# Changes to a nanobody modelled against a response regulator

Target, a response regulator (possibly a single domain of it): MTYTMLIVDDSRVSRLMIRTLVATQRPHWHFLEASNTQEAIDHAIRESIQLAAMDLNTSSIDGFEAARQLHALQDDTKIVLLTANVEQSVRERAQHAQLHFIGKPVTEQTVADMLAIAEG

Starting nanobody, numbered sequentially along the chain: QVQLVESGGGLVQAGGSLRLSCAASGFDGRVWRMEWYRQAPGKEREGVARIVDDGHGTRYADSVKGRFTISRDNAKNTVYLQMNSLKPEDTAVYYCNVVIVLVNYRVEEYWGQGTQVTVSA

The predicted pose of the binder on its target:
């Protein structure tokens, strides 16, 4: 099984950091990048995705809406929302949507947590 | 505006067959996935069968494998569920579920109103 990870964030620097940290631990994974929801959906139409890491809110991305659309296309995909906003209401919304939630900044430990979600 | 038209339900004796259909219309885009769900009285709604665009993505609930067959006609945007060797425990309201990718890459999900299937002993 080829493991494909999609990284959705409008910041190229953020995507590179996440990709680099994950690839250090999983060098054989295939990586896809999207700077907005439309690019993410375009990838999901063409390829099976096992893990998606999505920035929760930016000027270009509504992470909950992007996750909803991705799950409508591929309901087996594990989705991790990334945010600096750790308010309880955001946690509860993620749990009700069956989404995983990880706080920024992304570190080696948060990558280990993502990999456990993807591979568990 | 998207419309789903379900048909084919009814009353049948155990061991009999029924064929459900669900036709989707009123959109500009492509049907990505079509599914059948069912809900028996007092139970949660469960997935029964699904088919994705080219047929490679067919899946069945364990309780219906070998008895039910899902298929689709892309020219008509219609999904079919052939239900053979029906059992009383197949009695439920059957719901069509359709995922559509619109031409602007907006992904939308729609549910039918349901059609009753009743299997008598």
């Amino acid at each position: 099984m080829t493991y494909t990870m999609l990284i959705v964030d409008d910041s190229r620097v953020s995507r590179l950091m996440i990709r680099t940290l994950v690839a250090t631990q999983r060098p054989h994974w295939h990586f896809l990048e999207a700077s907005n929801t439309q690019e993410a959906i375009d990838h999901a139409i063409r390829e099976s995705i096992q893990l998606a890491a999505m920035d929760l809110n930016t000027s270009s991305i509504d992470g909950f809406e992007a996750a909803r659309q991705l799950h409508a296309l591929q309901d087996d995909t594990k989705i991790v929302l990334l945010t600096a906003n750790v308010e309880q209401s955001v946690r509860e919304r993620a749990q009700h949507a069956q989404l995983h939630f990880i706080g920024k900044p992304v570190t080696e430990q948060t990558v280990a947590d993502m990999l456990a979600i993807a591979e568990g | 505006q998207v419309q789903l038209v379900e048909s084919g339900g009814g009353l049948v004796q155990a061991g009999g067959s029924l064929r459900l259909s669900c036709a989707a219309s009123g959109f500009d885009g492509r049907v990505w996935r079509m599914e059948w769900y069912r809900q028996a009285p007092g139970k949660e709604r469960e997935g029964v069968a699904r088919i994705v665009d080219d047929g490679h993505g067919t899946r069945y609930a364990d309780s219906v494998k070998g008895r039910f067959t899902i298929s689709r006609d892309n020219a008509k945007n219609t999904v079919y569920l052939q239900m053979n060797s029906l059992k009383p425990e197949d009695t439920a309201v059957y719901y069509c579920n359709v995922v559509i990718v619109l031409v602007n890459y907006r992904v939308e999900e729609y549910w039918g109103q349901g059609t009753q299937v009743t299997v008598s002993a």

All structures and shifts in binding were computed from predicted interfaces, not measured.

## Mutant 1: p.Arg30Phe and p.Val101His

Combining p.Arg30Phe in CDR1 with p.Val101His in CDR3 gave a large predicted loss against the starting baseline. Arg30 had grazed target Ile45, and Val101 had lightly touched target Ile45 and Leu73. The mutant could not be placed reliably, though polar histidine may have suited that hydrophobic patch poorly.

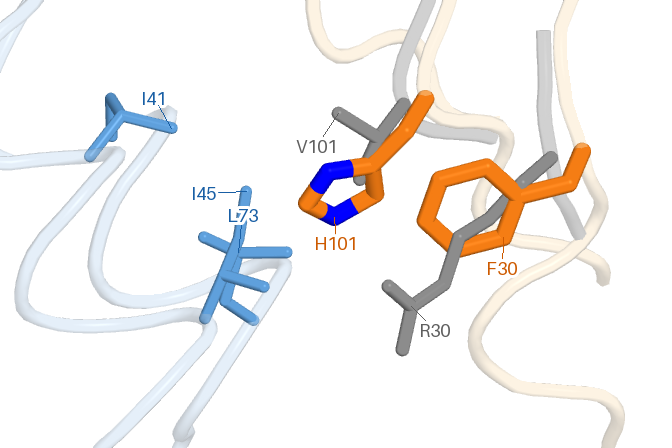
The p.Arg30Phe and p.Val101His changes overlaid on the earlier pose, with old side chains gray, new ones orange, and target Ile41, Ile45 and Leu73 blue. Dashes in these pictures mark polar contacts in a single prediction; some don't hold up in repeat predictions, and the text doesn't count them.

## Mutant 2: p.Tyr105Arg and p.Arg106Asn

The CDR3 changes p.Tyr105Arg and p.Arg106Asn left the prediction about level and were not kept. Tyr105 had rested against target Gln38 and Asp42, whereas Arg105 formed a salt bridge with Asp42. Asn106 only brushed target Gln69, giving up arginine's bridge to target Glu65 along with its proximity to the like-charged target Arg68. These effects may have cancelled.

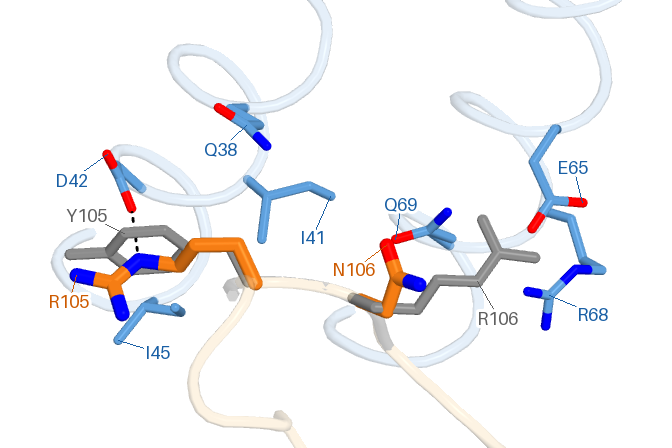
The p.Tyr105Arg and p.Arg106Asn changes with target Gln38, Asp42, Glu65, Arg68 and Gln69.

## Mutant 3: p.Arg30Tyr and p.Tyr105Arg

Together, p.Arg30Tyr and p.Tyr105Arg were favored by the calculation and became the baseline. Tyr30, like arginine, only skimmed target Ile45. Arg105 preserved the packing against target Gln38 and Asp42 while adding a salt bridge to Asp42, and binder Glu108 gained a bridge to target Arg68. Better charge pairing plausibly helped, although neither change was tested alone.

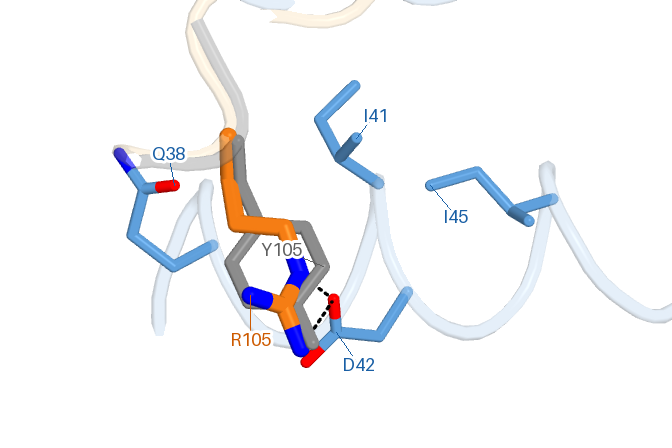
The p.Tyr105Arg change with target Gln38, Ile41, Asp42 and Ile45.

## Mutant 4: p.Tyr30Gly and p.Asn104Asp

Introducing p.Tyr30Gly and p.Asn104Asp brought a predicted loss. Gly30 lost the light touch on target Ile45, while CDR3 residue 104 still grazed target Gln38. The bridge from binder Glu108 to target Arg68 also disappeared, so glycine's flexibility or the added negative charge may have shifted the loops.

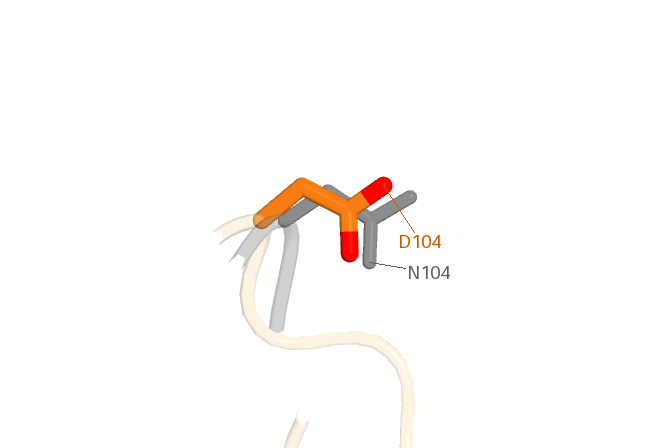
The p.Asn104Asp change, with no target residue near enough to draw.

## Mutant 5: p.Arg105Lys and p.Glu108Arg

The pair p.Arg105Lys and p.Glu108Arg was disfavored. Lys105 retained the salt bridge to target Asp42 but packed only against target Gln38. Arg108 replaced a bridge to target Arg68 with a like charge beside it, a likely source of repulsion.

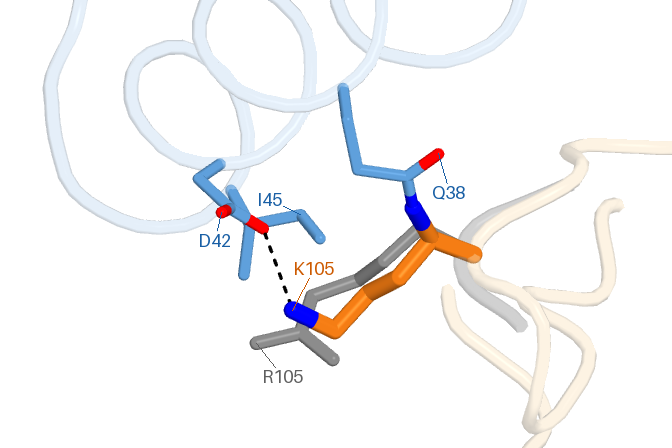
The p.Arg105Lys change with target Gln38, Asp42 and Ile45.

## Mutant 6: p.Arg106Tyr and p.Val107Phe

With p.Arg106Tyr and p.Val107Phe, the predicted loss was large, and no dependable binding arrangement emerged. Arg106 had bridged to target Glu65. Val107 had nestled among target Ile41, Gln69 and Leu73, its backbone hydrogen bonding to Arg68 and Gln69. A phenyl ring may have been too bulky for that site.

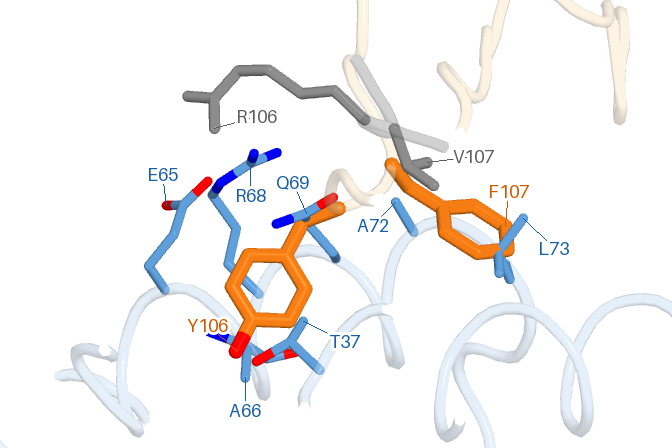
The p.Arg106Tyr and p.Val107Phe changes overlaid on the earlier pose, with target Glu65, Arg68, Gln69 and Leu73.

## Mutant 7: p.Arg50Lys and p.Arg105Phe

Pairing p.Arg50Lys in CDR2 with p.Arg105Phe was strongly disfavored. In the baseline, Arg50 had formed a salt bridge with target Asp75, and Arg105 with target Asp42. Phenylalanine has no charge and lysine has less reach, so both links may have suffered, but the mutant's placement was too uncertain to tell.

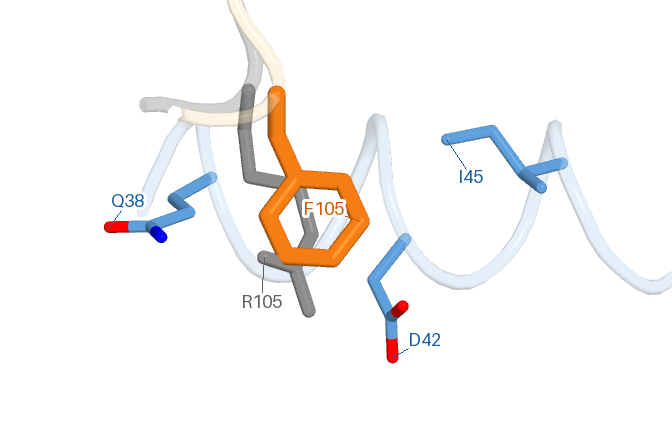
The p.Arg105Phe change with target Gln38, Asp42 and Ile45.

## Mutant 8: p.Tyr30Glu and p.Val99Ala

The changes p.Tyr30Glu and p.Val99Ala produced a large predicted loss, without a trustworthy complex. Tyr30 had skimmed target Ile45, and Val99 in CDR3 had leaned on target Ala72. Possible causes were a charge beside a hydrophobic side chain and a gap left by the smaller alanine.

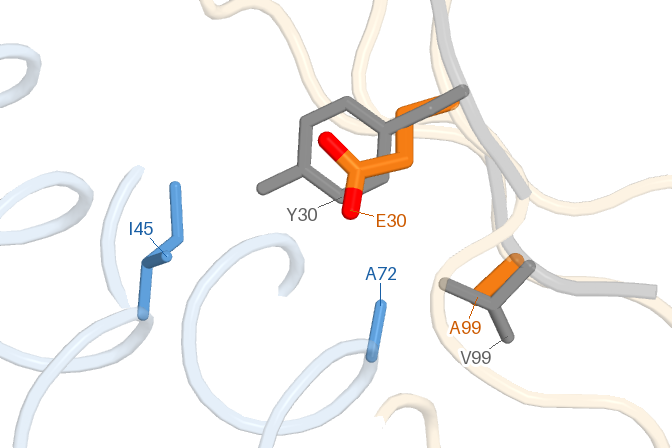
The p.Tyr30Glu and p.Val99Ala changes with target Ile45 and Ala72.

## Mutant 9: p.Tyr30Leu and p.Arg50Tyr

For p.Tyr30Leu with p.Arg50Tyr, the calculation returned a loss. Neither new side chain held a consistent contact, so the touch on target Ile45 and the salt bridge to target Asp75 both went. Losing the bridge seemed the likelier cost, since neutral tyrosine cannot balance an aspartate's charge.

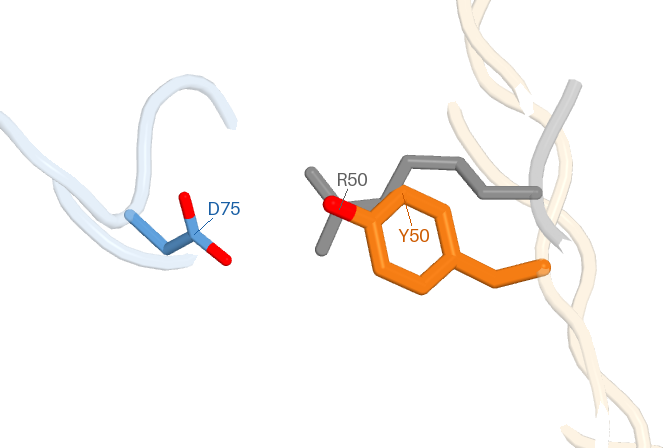
The p.Arg50Tyr change with target Asp75.

## Mutant 10: p.Arg106His and p.Val107Ala

The mutant carrying p.Arg106His and p.Val107Ala was heavily disfavored and could not be positioned with confidence. Mostly neutral histidine was unlikely to sustain the bridge to target Glu65, and alanine would fill less of the space among target Ile41, Gln69 and Leu73. Alongside mutant 6, this suggested a narrow size preference at 107, though both also altered 106.

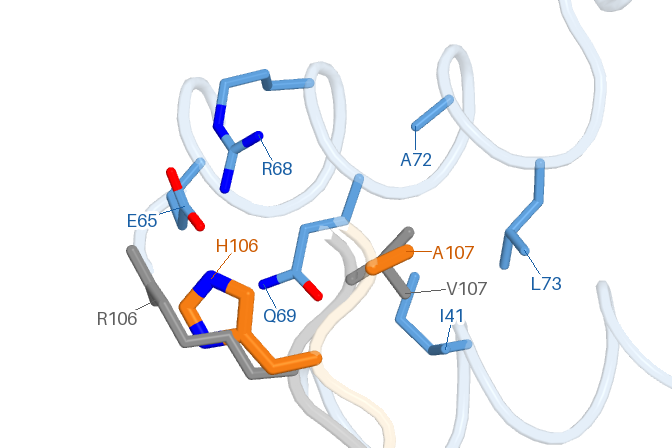
The p.Arg106His and p.Val107Ala changes with target Ile41, Glu65, Gln69 and Leu73.

## Mutant 11: p.Val99Leu and p.Asn104His

Making p.Val99Leu and p.Asn104His led to a large predicted loss and left the binding mode unresolved. Val99 had sat against target Ala72, while Asn104 had only brushed target Gln38. Leucine is hydrophobic too, so if position 99 was responsible, its length or branching probably mattered.

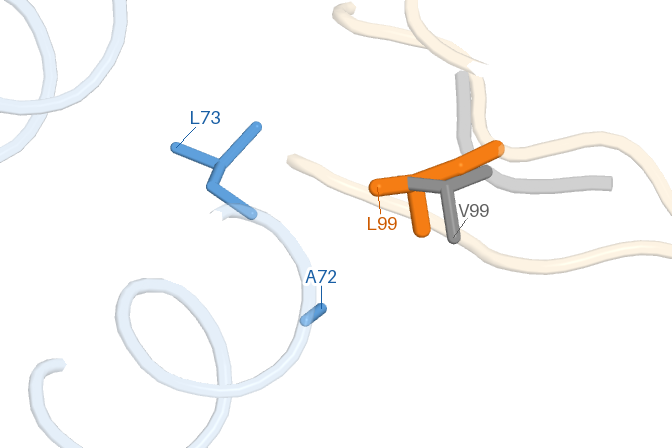
The p.Val99Leu change with target Ala72 and Leu73.

## Mutant 12: p.Tyr30Phe and p.Glu108Tyr

The combination of p.Tyr30Phe and p.Glu108Tyr was roughly neutral in the calculation, leaving mutant 3 as the baseline. Phe30 grazed target Ile45 as tyrosine had, and Tyr108 traded the salt bridge with target Arg68 for a faint contact. That bridge appeared dispensable, unless Phe30 offset its loss.

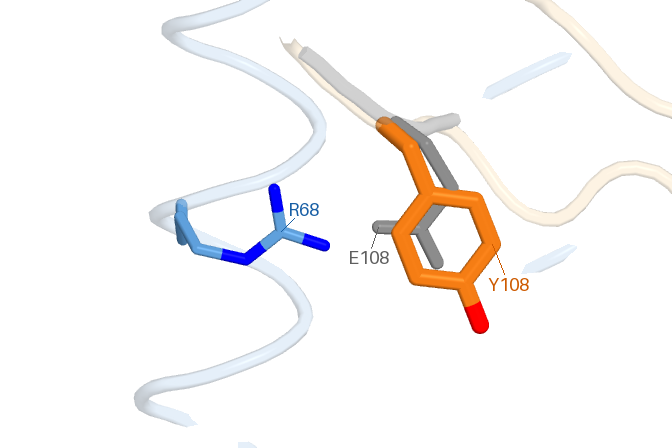
The p.Glu108Tyr change with target Arg68.

## Mutant 13: p.Leu102Tyr and p.Arg106Tyr

In CDR3, p.Leu102Tyr and p.Arg106Tyr yielded a predicted gain, and both entered the baseline. Residue 102 had no lasting target contact before or after. Tyr106 gave up the bridge to target Glu65 but lay against target Gln69 and hydrogen bonded to target Arg68. Replacing charge repulsion with a hydrogen bond may explain the gain, though an indirect effect of Tyr102 remained possible. The result also pointed to Phe107 as the likelier problem in mutant 6.

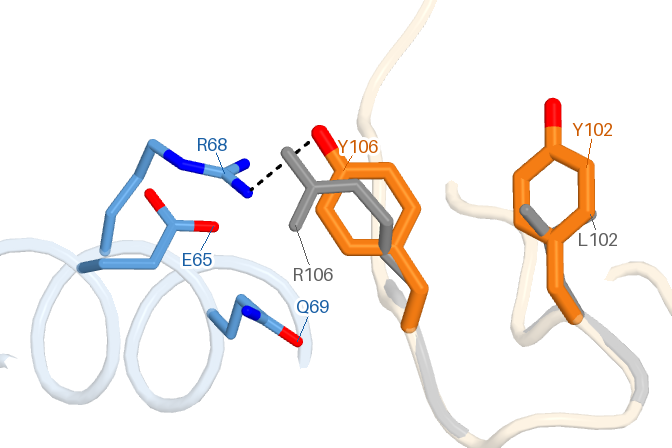
The p.Leu102Tyr and p.Arg106Tyr changes with target Glu65, Arg68 and Gln69.

## Mutant 14: p.Val99Asn and p.Arg105Tyr

On the new baseline, p.Val99Asn and p.Arg105Tyr were strongly disfavored, and no reliable pose was found. Val99 had covered target Ala72, while Arg105 had stretched across target Gln38, Ile41 and Ile45 and bridged to Asp42. Tyrosine could not keep that bridge, but the starting design had accommodated it, so polar asparagine at a hydrophobic contact was also suspect.

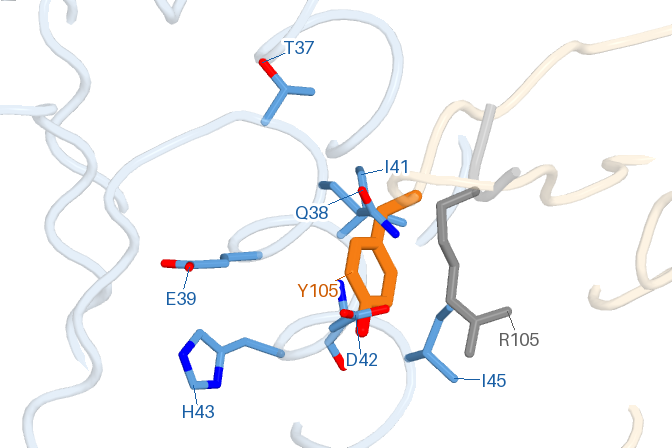
The p.Arg105Tyr change overlaid on the earlier pose, with target Gln38, Ile41, Asp42 and Ile45.

## Mutant 15: p.Asp54Ser and p.Tyr106Pro

Adding p.Asp54Ser in CDR2 and p.Tyr106Pro resulted in a large predicted loss, with the nanobody's placement uncertain. Asp54 had made no stable target contact, whereas Tyr106 had engaged target Arg68 and Gln69. Proline removed the phenol group and may also have distorted the backbone next to binder Val107.

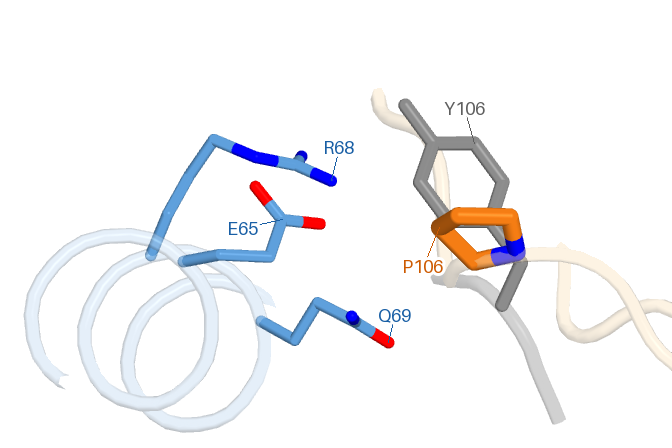
The p.Tyr106Pro change with target Glu65, Arg68 and Gln69.

## Mutant 16: p.Tyr30Phe and p.Asp54Arg

The changes p.Tyr30Phe and p.Asp54Arg were favored by the calculation and kept. Phe30 settled against target Ile45, which tyrosine had only skimmed, and Arg54 lightly reached the same residue where Asp54 had held no contact. Fuller coverage of this hydrophobic side chain plausibly helped. Phe30 had not packed this way in mutant 12, so its contribution may have depended on Arg54 or other differences between the designs.

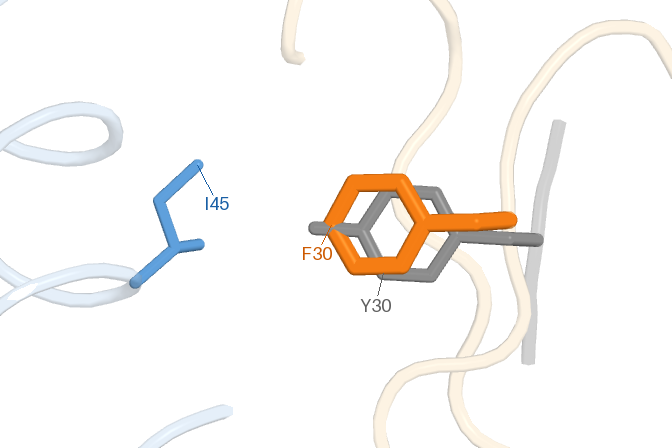
The p.Tyr30Phe change with target Ile45.

## The resulting design and what the predictions favored

Mutant 16 was the best design overall, a large predicted gain over the start, with an interface modelled at moderate confidence. It carried p.Arg30Phe, p.Asp54Arg, p.Leu102Tyr, p.Tyr105Arg and p.Arg106Tyr.

Final nanobody: QVQLVESGGGLVQAGGSLRLSCAASGFDGFVWRMEWYRQAPGKEREGVARIVDRGHGTRYADSVKGRFTISRDNAKNTVYLQMNSLKPEDTAVYYCNVVIVYVNRYVEEYWGQGTQVTVSA

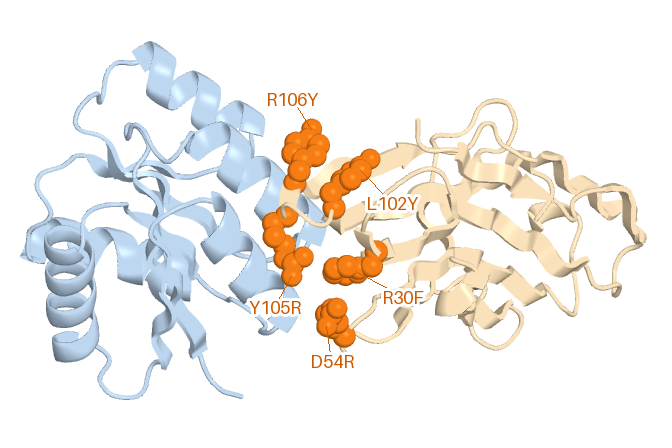
The whole final complex, with the target pale blue, the binder pale orange and side chains differing from the start as orange spheres.

The predictions favored closely fitted hydrophobic contacts on the target's helices. Binder Val107 sat among target Ile41, Gln69 and Leu73, binder Val99 met target Ala72, and binder Phe30 and Trp32 covered target Ile45. Binder Trp32 and Arg33, never varied, hydrogen bonded to the target backbone at Leu73 and Ala72, respectively.

Around this core, the calculation preferred arginines at binder positions 50 and 105, facing target Asp75 and Asp42, and a neutral tyrosine at 106 against target Gln69. Glutamate or tyrosine was accepted at binder position 108, beside target Arg68.

Because changes always came in pairs, the lessons for single positions remained inferences. The predictions argued against resizing either valine, making 99 polar, putting proline at 106, placing a positive charge at 108, or giving up the aromatic ring at 30 or the arginines at 50 and 105.